# Designing a minibinder for a Pseudomonas CdiI immunity protein

The target is a CdiI immunity protein domain-containing protein from Pseudomonas.

Target sequence: MKRQPKLSILRGLLFLFDIDNIDDVEREEMIASKNVNDEAELAELFDMLMRPEFTAYSDSDREWYVDTLIYYLGLEESFDSVFDKLTTYFDGEVEDRRKFMQVLLECLLRYQAEMK

Starting binder: MRRRRKRERKESSKFRREKIKDKIEDFEEIREDDVDLALRFVIRYARSIEEDPETVAEIIKRRDKVPPSEILEELIDVLEEIAKKL

Predicted starting complex, target first:
């Protein structure tokens, strides 16, 4: 039985970019160096920081993240409750939160396919 | 050597207290389905915001000796104490 989609796990996953996360200067500068409103640069940031985290999770947890993203992107979810609780190292604000999450989903699906 | 500091606090004590409370609610919600994922998240968060690293380390070193839910509750207690002191 599949677990229920939960926005809380997305907030947990995105803690990677939160200023409360323990980081070194190089990691902070890398995050700040990418334009998160450019799809190619955002995907590069995910490849560098999200891919190692995502591949370290169990198969069931990875499926849960993907299912959660698919579910909420299939609705008119704004993801405001995710981003409003996140204080990031990003140099600017995320202008299109749904687009950010769509790029994230595309990256996670690619990472899953590469693991097979 | 350039250093960039993002630890300059732009957030009020009230906002920081509420952020911790919101995180605790997320951990409680996640544990309903997956105590191990919730524990992974709370360990990372507690290590990040607790000023005394030994406080968290002493709790974590018992994880193989006690149930995961007990470690989770002890770490949540740490987070609640941090919020009280803000």
């Amino acid at each position: 039985m599949k677990r229920q989609p939960k926005l809380s796990i997305l907030r947990g996953l995105l803690f990677l970019f939160d200023i409360d996360n323990i980081d070194d200067v190089e990691r902070e500068e890398m995050i700040a160096s990418k334009n998160v409103n450019d799809e190619a640069e955002l995907a590069e940031l995910f490849d560098m920081l999200m891919r190692p985290e995502f591949t370290a999770y169990s198969d069931s947890d990875r499926e849960w993240y993907v299912d959660t993203l698919i579910y909420y992107l299939g609705l008119e979810e704004s993801f405001d409750s995710v981003f409003d609780k996140l204080t990031t190292y990003f140099d600017g604000e995320v202008e299109d939160r749904r687009k950010f999450m769509q790029v994230l989903l595309e990256c996670l699906l690619r990472y899953q396919a590469e693991m097979k | 050597m350039r250093r960039r500091r993002k630890r300059e606090r732009k957030e009020s004590s009230k906002f920081r207290r509420e952020k911790i409370k919101d995180k605790i609610e997320d951990f409680e919600e996640i544990r309903e389905d997956d105590v191990d994922l919730a524990l992974r998240f709370v360990i990372r968060y507690a290590r990040s915001i607790e000023e005394d690293p030994e406080t968290v380390a002493e709790i974590i070193k018992r994880r193989d000796k006690v149930p995961p839910s007990e470690i989770l509750e002890e770490l949540i207690d740490v987070l609640e104490e941090i919020a009280k002191k803000l």

All structures and binding outcomes here are computed predictions, not measurements.

## Binder helix 3 and its surroundings

Is changing the binder's glutamate 50 to alanine worth it for binding? Prediction: no, binding declines steeply, with no reliable placement on the target. This loop residue has no lasting target contact to lose, so contacts do not explain the drop. The starting design remains the current lead.

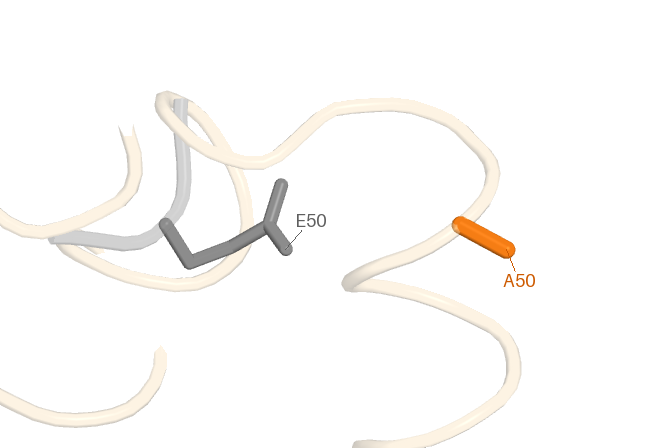
Glutamate 50 to alanine, with the old side chain gray and the new orange; target residues, blue elsewhere, are too distant to appear. These views use one predicted model apiece and draw its polar contacts as dashes; the text counts only contacts that most of the models share.

Does a mutant combining arginine 4 to lysine, aspartate 26 to tyrosine, glutamate 29 to serine and leucine 37 to arginine retain less affinity than the current lead? Prediction: yes, far less, and its position is uncertain. Binder Asp26 pairs with target Arg11, Glu29 holds target Lys6 and Ser8, and Leu37 rests against target Tyr57, Asp61 and Trp64. Losing a salt bridge or putting charge among aromatic rings could each hurt.

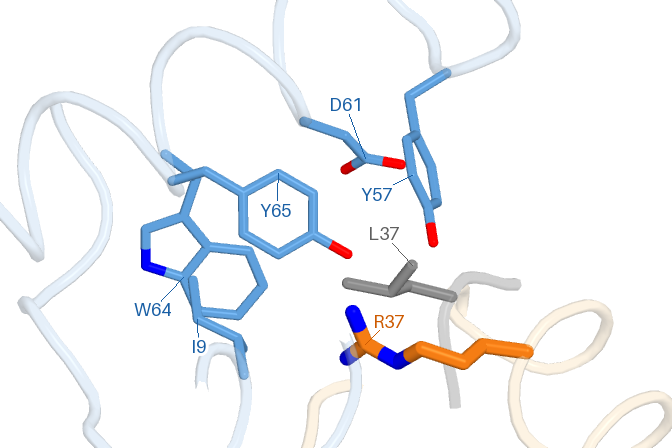
Leucine 37 to arginine, overlaid near target Tyr57, Asp61 and Trp64.

Is binding preserved with leucine 37 to valine alone? Prediction: no, it is greatly reduced, and no dependable complex emerges. Valine is still hydrophobic but shorter, so reaching target Tyr57 and Trp64 probably takes leucine's length.

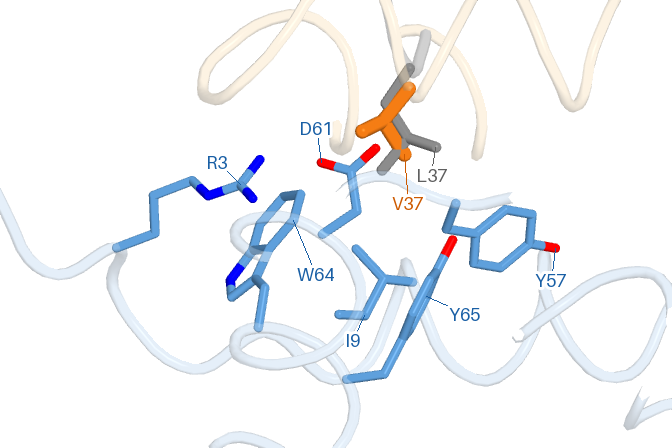
Leucine 37 to valine, beside target Tyr57, Asp61 and Trp64.

Does arginine 63 to isoleucine favor or disfavor binding? Prediction: it strongly disfavors binding, leaving the arrangement unresolved. Arg63, in binder helix 4, has no regular target partner. The cause is unclear, though the starting complex may simply be easy to unsettle.

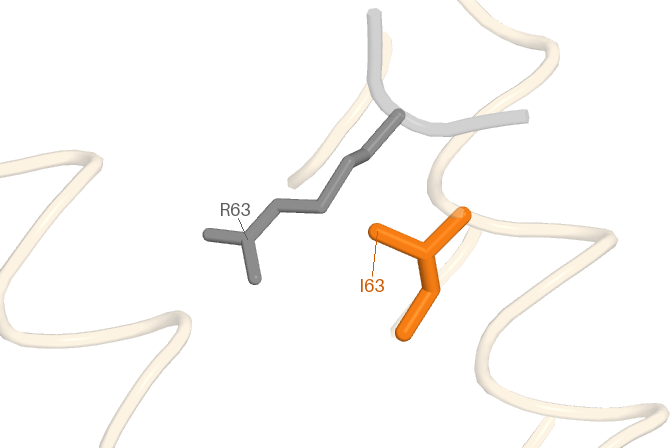
Arginine 63 to isoleucine, with no target residue nearby.

Does the phenylalanine 41 to isoleucine mutant gain or lose affinity? Prediction: it loses a great deal and docks unconvincingly. Binder Phe41 lies against target Gly12. Glycine leaves the helix surface open, which may suit a flat ring better than a branched chain.

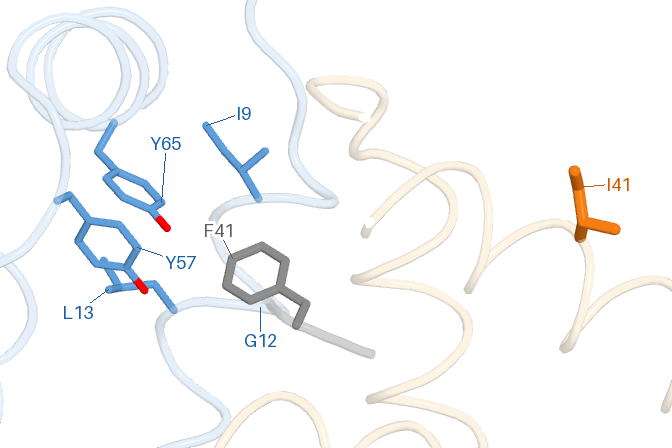
Phenylalanine 41 to isoleucine, overlaid near target Gly12, Tyr57 and Tyr65.

## Across binder helices 2 and 3

After arginine 4 to histidine, aspartate 22 to lysine, isoleucine 30 to phenylalanine and phenylalanine 41 to tyrosine, does the binder hold more or less avidly? Prediction: much less avidly, it seems, with no clear binding mode. Binder Asp22 touches target Lys85, which a lysine could repel. Ile30 nestles against target Ser8, Ile9 and Trp64, where a ring may be too bulky. No edit can be singled out.

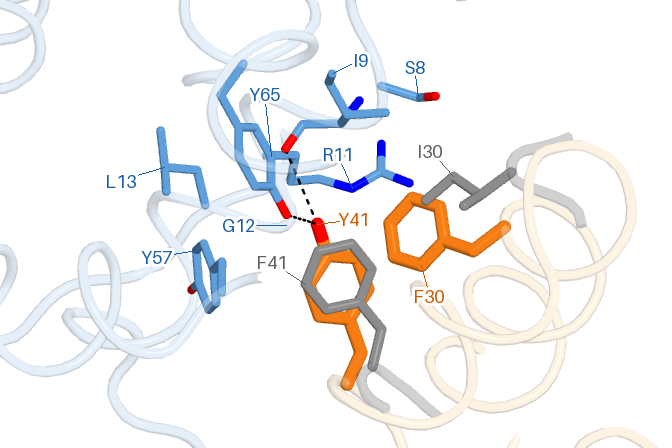
Phenylalanine 41 to tyrosine and isoleucine 30 to phenylalanine, near target Ser8, Ile9 and Gly12.

Would isoleucine 30 to threonine be worth keeping? Prediction: no, binding falls sharply and the placement is doubtful. Threonine keeps the branching but is smaller and polar, so target Ile9 and Trp64 appear to prefer a well-fitted hydrophobic neighbor.

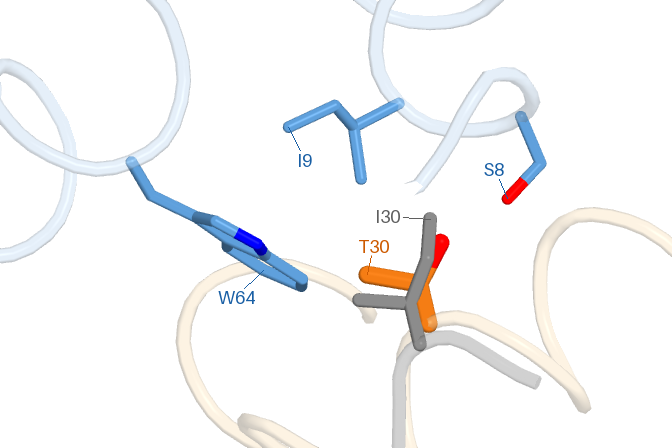
Isoleucine 30 to threonine, beside target Ser8, Ile9 and Trp64.

Is affinity lower with aspartate 22 to asparagine, phenylalanine 41 to tyrosine, arginine 47 to glutamate and serine 48 to glycine? Prediction: yes, far lower, without a trustworthy complex. Binder Ser48 hydrogen-bonds to the backbone of target Ile22; glycine lacks its hydroxyl and tends to loosen helices. Tyr41 again appears in a weaker mutant, but never alone, so its role remains open.

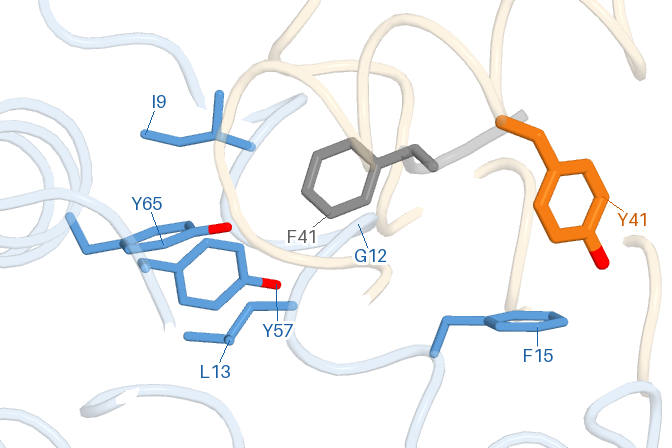
Phenylalanine 41 to tyrosine, overlaid near target Gly12, Tyr57 and Tyr65.

Does binding survive arginine 44 to histidine, tyrosine 45 to tryptophan, arginine 47 to aspartate and isoleucine 49 to histidine? Prediction: no, it is severely reduced and the orientation is uncertain. Binder Arg44 and Tyr45 both lean on target Phe15, and Arg44 also pairs with target Glu53. Histidine, shorter and mostly neutral, is unlikely to do both jobs, though the other edits may contribute.

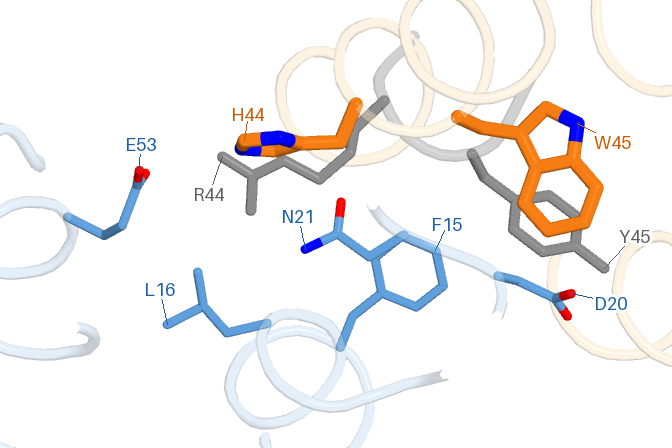
Arginine 44 to histidine and tyrosine 45 to tryptophan, near target Phe15, Leu16 and Glu53.

Does serine 48 to tyrosine help or hinder binding? Prediction: it hinders binding greatly, and the mutant finds no settled position. Binder Ser48 fits against target Phe15, Asn21 and Ile22. Together with the glycine mutant, this suggests a place for a small hydrogen-bonding side chain.

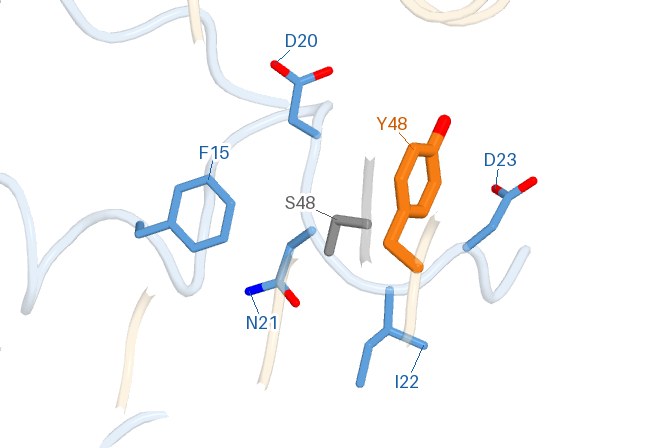
Serine 48 to tyrosine, beside target Phe15, Asn21 and Ile22.

Is affinity gained or lost with lysine 6 to arginine, aspartate 33 to glutamate, phenylalanine 41 to leucine and tyrosine 45 to glutamate? Prediction: much is lost, and the docking is unreliable. Binder Asp33 touches target Arg3 and Trp64 and pairs with target Lys6, a fit that extra length might disturb. The mutant also gives up the rings facing target Gly12 and Phe15, so the cause is ambiguous.

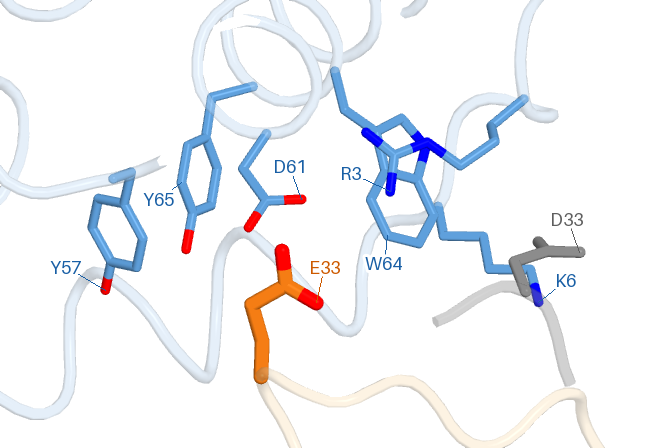
Aspartate 33 to glutamate, overlaid near target Arg3, Lys6 and Trp64.

After glutamate 29 to isoleucine, aspartate 34 to arginine, arginine 40 to phenylalanine and arginine 47 to histidine, is binding tighter or looser? Prediction: apparently much looser, with no convincing fit. Binder Asp34 pairs with target Arg3, and Arg40 with target Glu53. Neither replacement can keep its salt bridge, which may outweigh any relief from removing Asp34's charge near target Asp61.

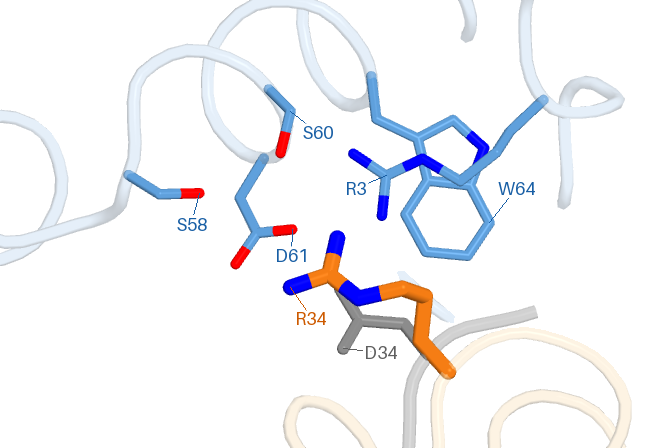
Aspartate 34 to arginine, overlaid near target Arg3, Asp61 and Trp64.

## Binder helix 1 and its junction with helix 2

Would arginine 3 to lysine, arginine 4 to valine, glutamate 11 to glutamine and lysine 19 to glutamine be worth adopting together? Prediction: no, binding declines heavily and the placement is unclear. Binder Glu11 and Lys19 hydrogen-bond to target Thr87, and Lys19 also pairs with target Asp18 and Asp20. Glutamine can still hydrogen-bond, so losing Lys19's charge is a plausible contributor.

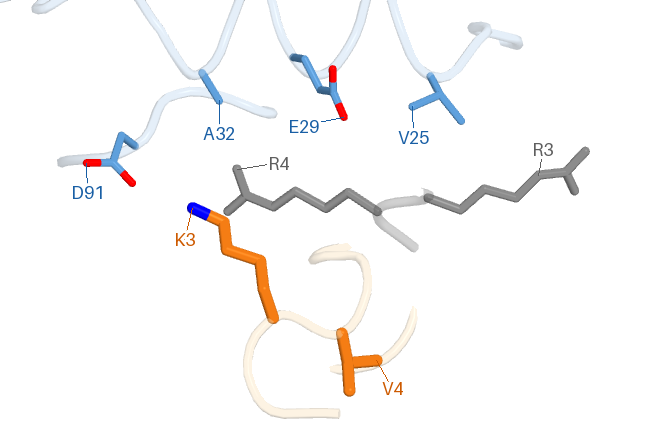
Arginine 4 to valine and arginine 3 to lysine, overlaid near target Val25, Glu29 and Asp91.

Does the arginine 9 to leucine mutant retain less affinity than the current lead? Prediction: no, it holds far more, and becomes the current lead. Neither side chain contacts the target consistently here, but binder Arg7 and Glu11 now lie against target Ile19, and Arg7 pairs with target Asp20. Leucine favors helices and removes a charge from a very basic stretch, so it may help helix 1 settle onto the target.

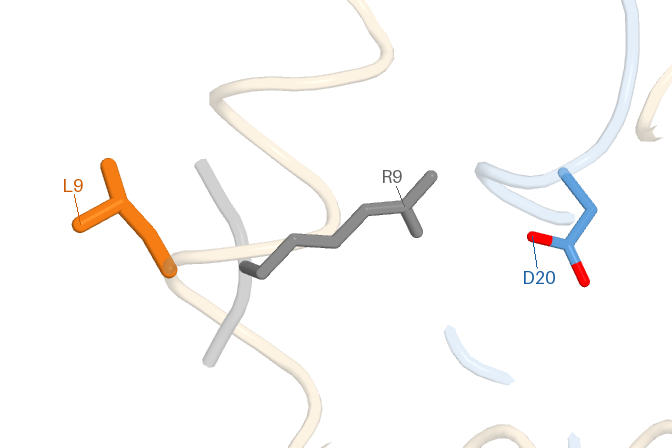
Arginine 9 to leucine, near target Asp20.

Is binding preserved on adding glutamate 11 to tyrosine, serine 13 to proline, phenylalanine 15 to histidine and glutamate 29 to aspartate? Prediction: preserved and improved, so this mutant becomes the current lead, with Leu9 retained.

Binder Glu11 touches target Ile19 and Thr87 but sits near the like-charged Asp20; Tyr11 gives up those contacts, removes that repulsion and hydrogen-bonds to target Asp23. His15 hydrogen-bonds to target Asp20, where phenylalanine only grazed target Asp84 and Thr87. Asp29 keeps glutamate's contacts and adds a salt bridge to target Lys6. Position 13 stays off the interface.

Elsewhere, binder Lys6 gains hydrogen bonds to the backbone of target Thr88 and Phe90, Arg7 leaves target Ile19 and Asp20 for Asp23, and Asp22 loses a salt bridge to target Lys85. Better charge matching may explain the gain, but no edit is tested alone.

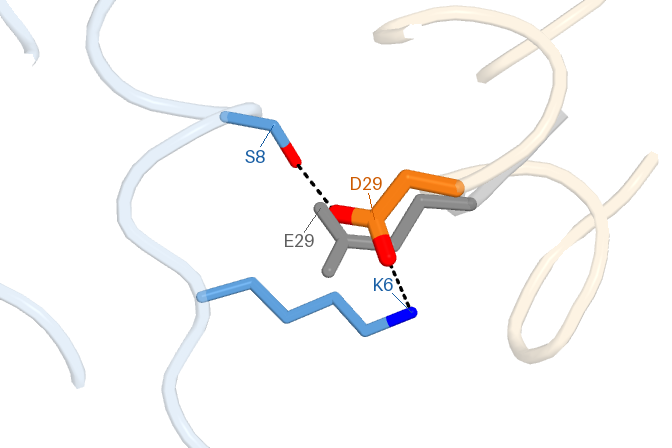
Glutamate 29 to aspartate, beside target Lys6 and Ser8.

Does arginine 16 to asparagine favor or disfavor binding? Prediction: it strongly disfavors binding, and the complex becomes uncertain. Binder Arg16 only brushes target Asp20, too little to explain the drop, although its charge may matter near this acidic loop.

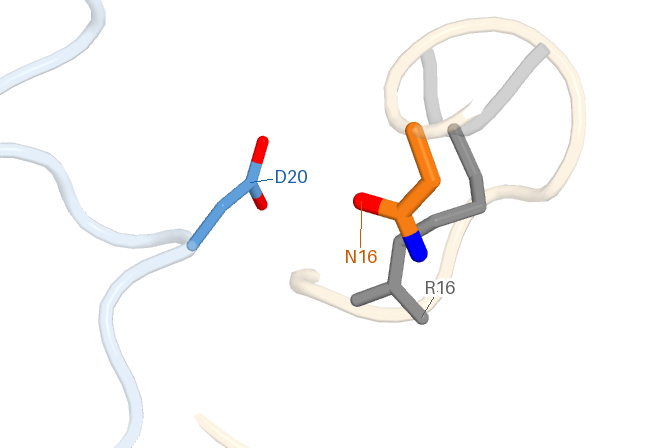
Arginine 16 to asparagine, near target Asp20.

Does the lysine 10 to leucine mutant gain or lose affinity? Prediction: it loses affinity, so the current lead stands. Binder Lys10 rests on target Ile19, hydrogen-bonds to the backbone of Ile19 and Asn21, and pairs with Asp23; leucine keeps none of this. Binder Arg7 regains target Ile19 but loses Glu28, while Lys6 and Tyr11 lose their bonds to target Phe90 and Asp23. Lysine's charged tip probably anchors this helix.

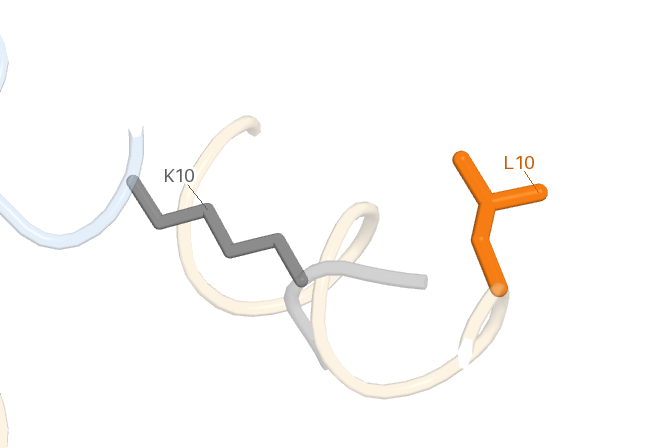
Lysine 10 to leucine, with the old binder overlaid on the new pose and no target residue nearby.

## The whole interface

The best design carries arginine 9 to leucine, glutamate 11 to tyrosine, serine 13 to proline, phenylalanine 15 to histidine and glutamate 29 to aspartate. It is predicted to bind far better than the start, with a confidently modelled interface in which Leu9 now touches target Ile19.

Best design: MRRRRKRELKYSPKHRREKIKDKIEDFEDIREDDVDLALRFVIRYARSIEEDPETVAEIIKRRDKVPPSEILEELIDVLEEIAKKL

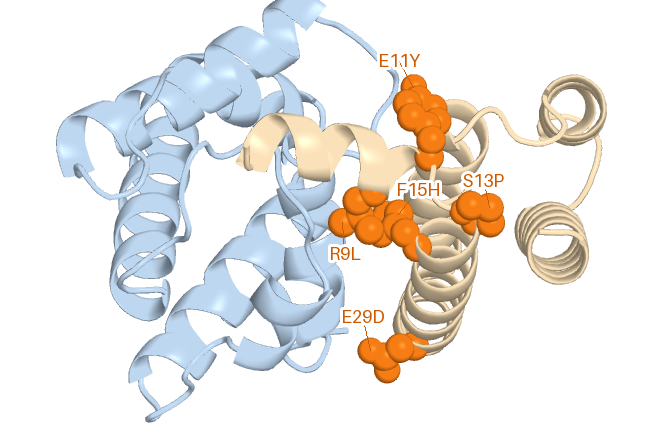
The final complex, with the target pale blue, the binder pale orange and the changed side chains as orange spheres.

The predictions favor a hydrophobic center: binder Ile30 and Leu37 against target Ile9, Tyr57 and Trp64, Phe41 over target Gly12, and a small Ser48 beside target Asn21 and Ile22. With less direct evidence, they favor Arg44 and Tyr45 on target Phe15, with Arg44 reaching Glu53.

Around this center, they favor matched charges. Binder aspartates 26, 29, 33 and 34 meet target Arg11, Lys6 and Arg3. The target's acidic loop, with Asp18, Asp20 and Asp23, suits positive or hydrogen-bonding partners: binder Lys10, along with Arg7, Tyr11, His15, Arg16 and Lys19. Leucine is favored over arginine at binder position 9.

The predictions argue against shrinking the central hydrophobic residues, adding bulk at position 48 or removing charge at 10 and 16. Even binder Glu50 and Arg63, which start without steady target contacts, are not safe to treat as free to change.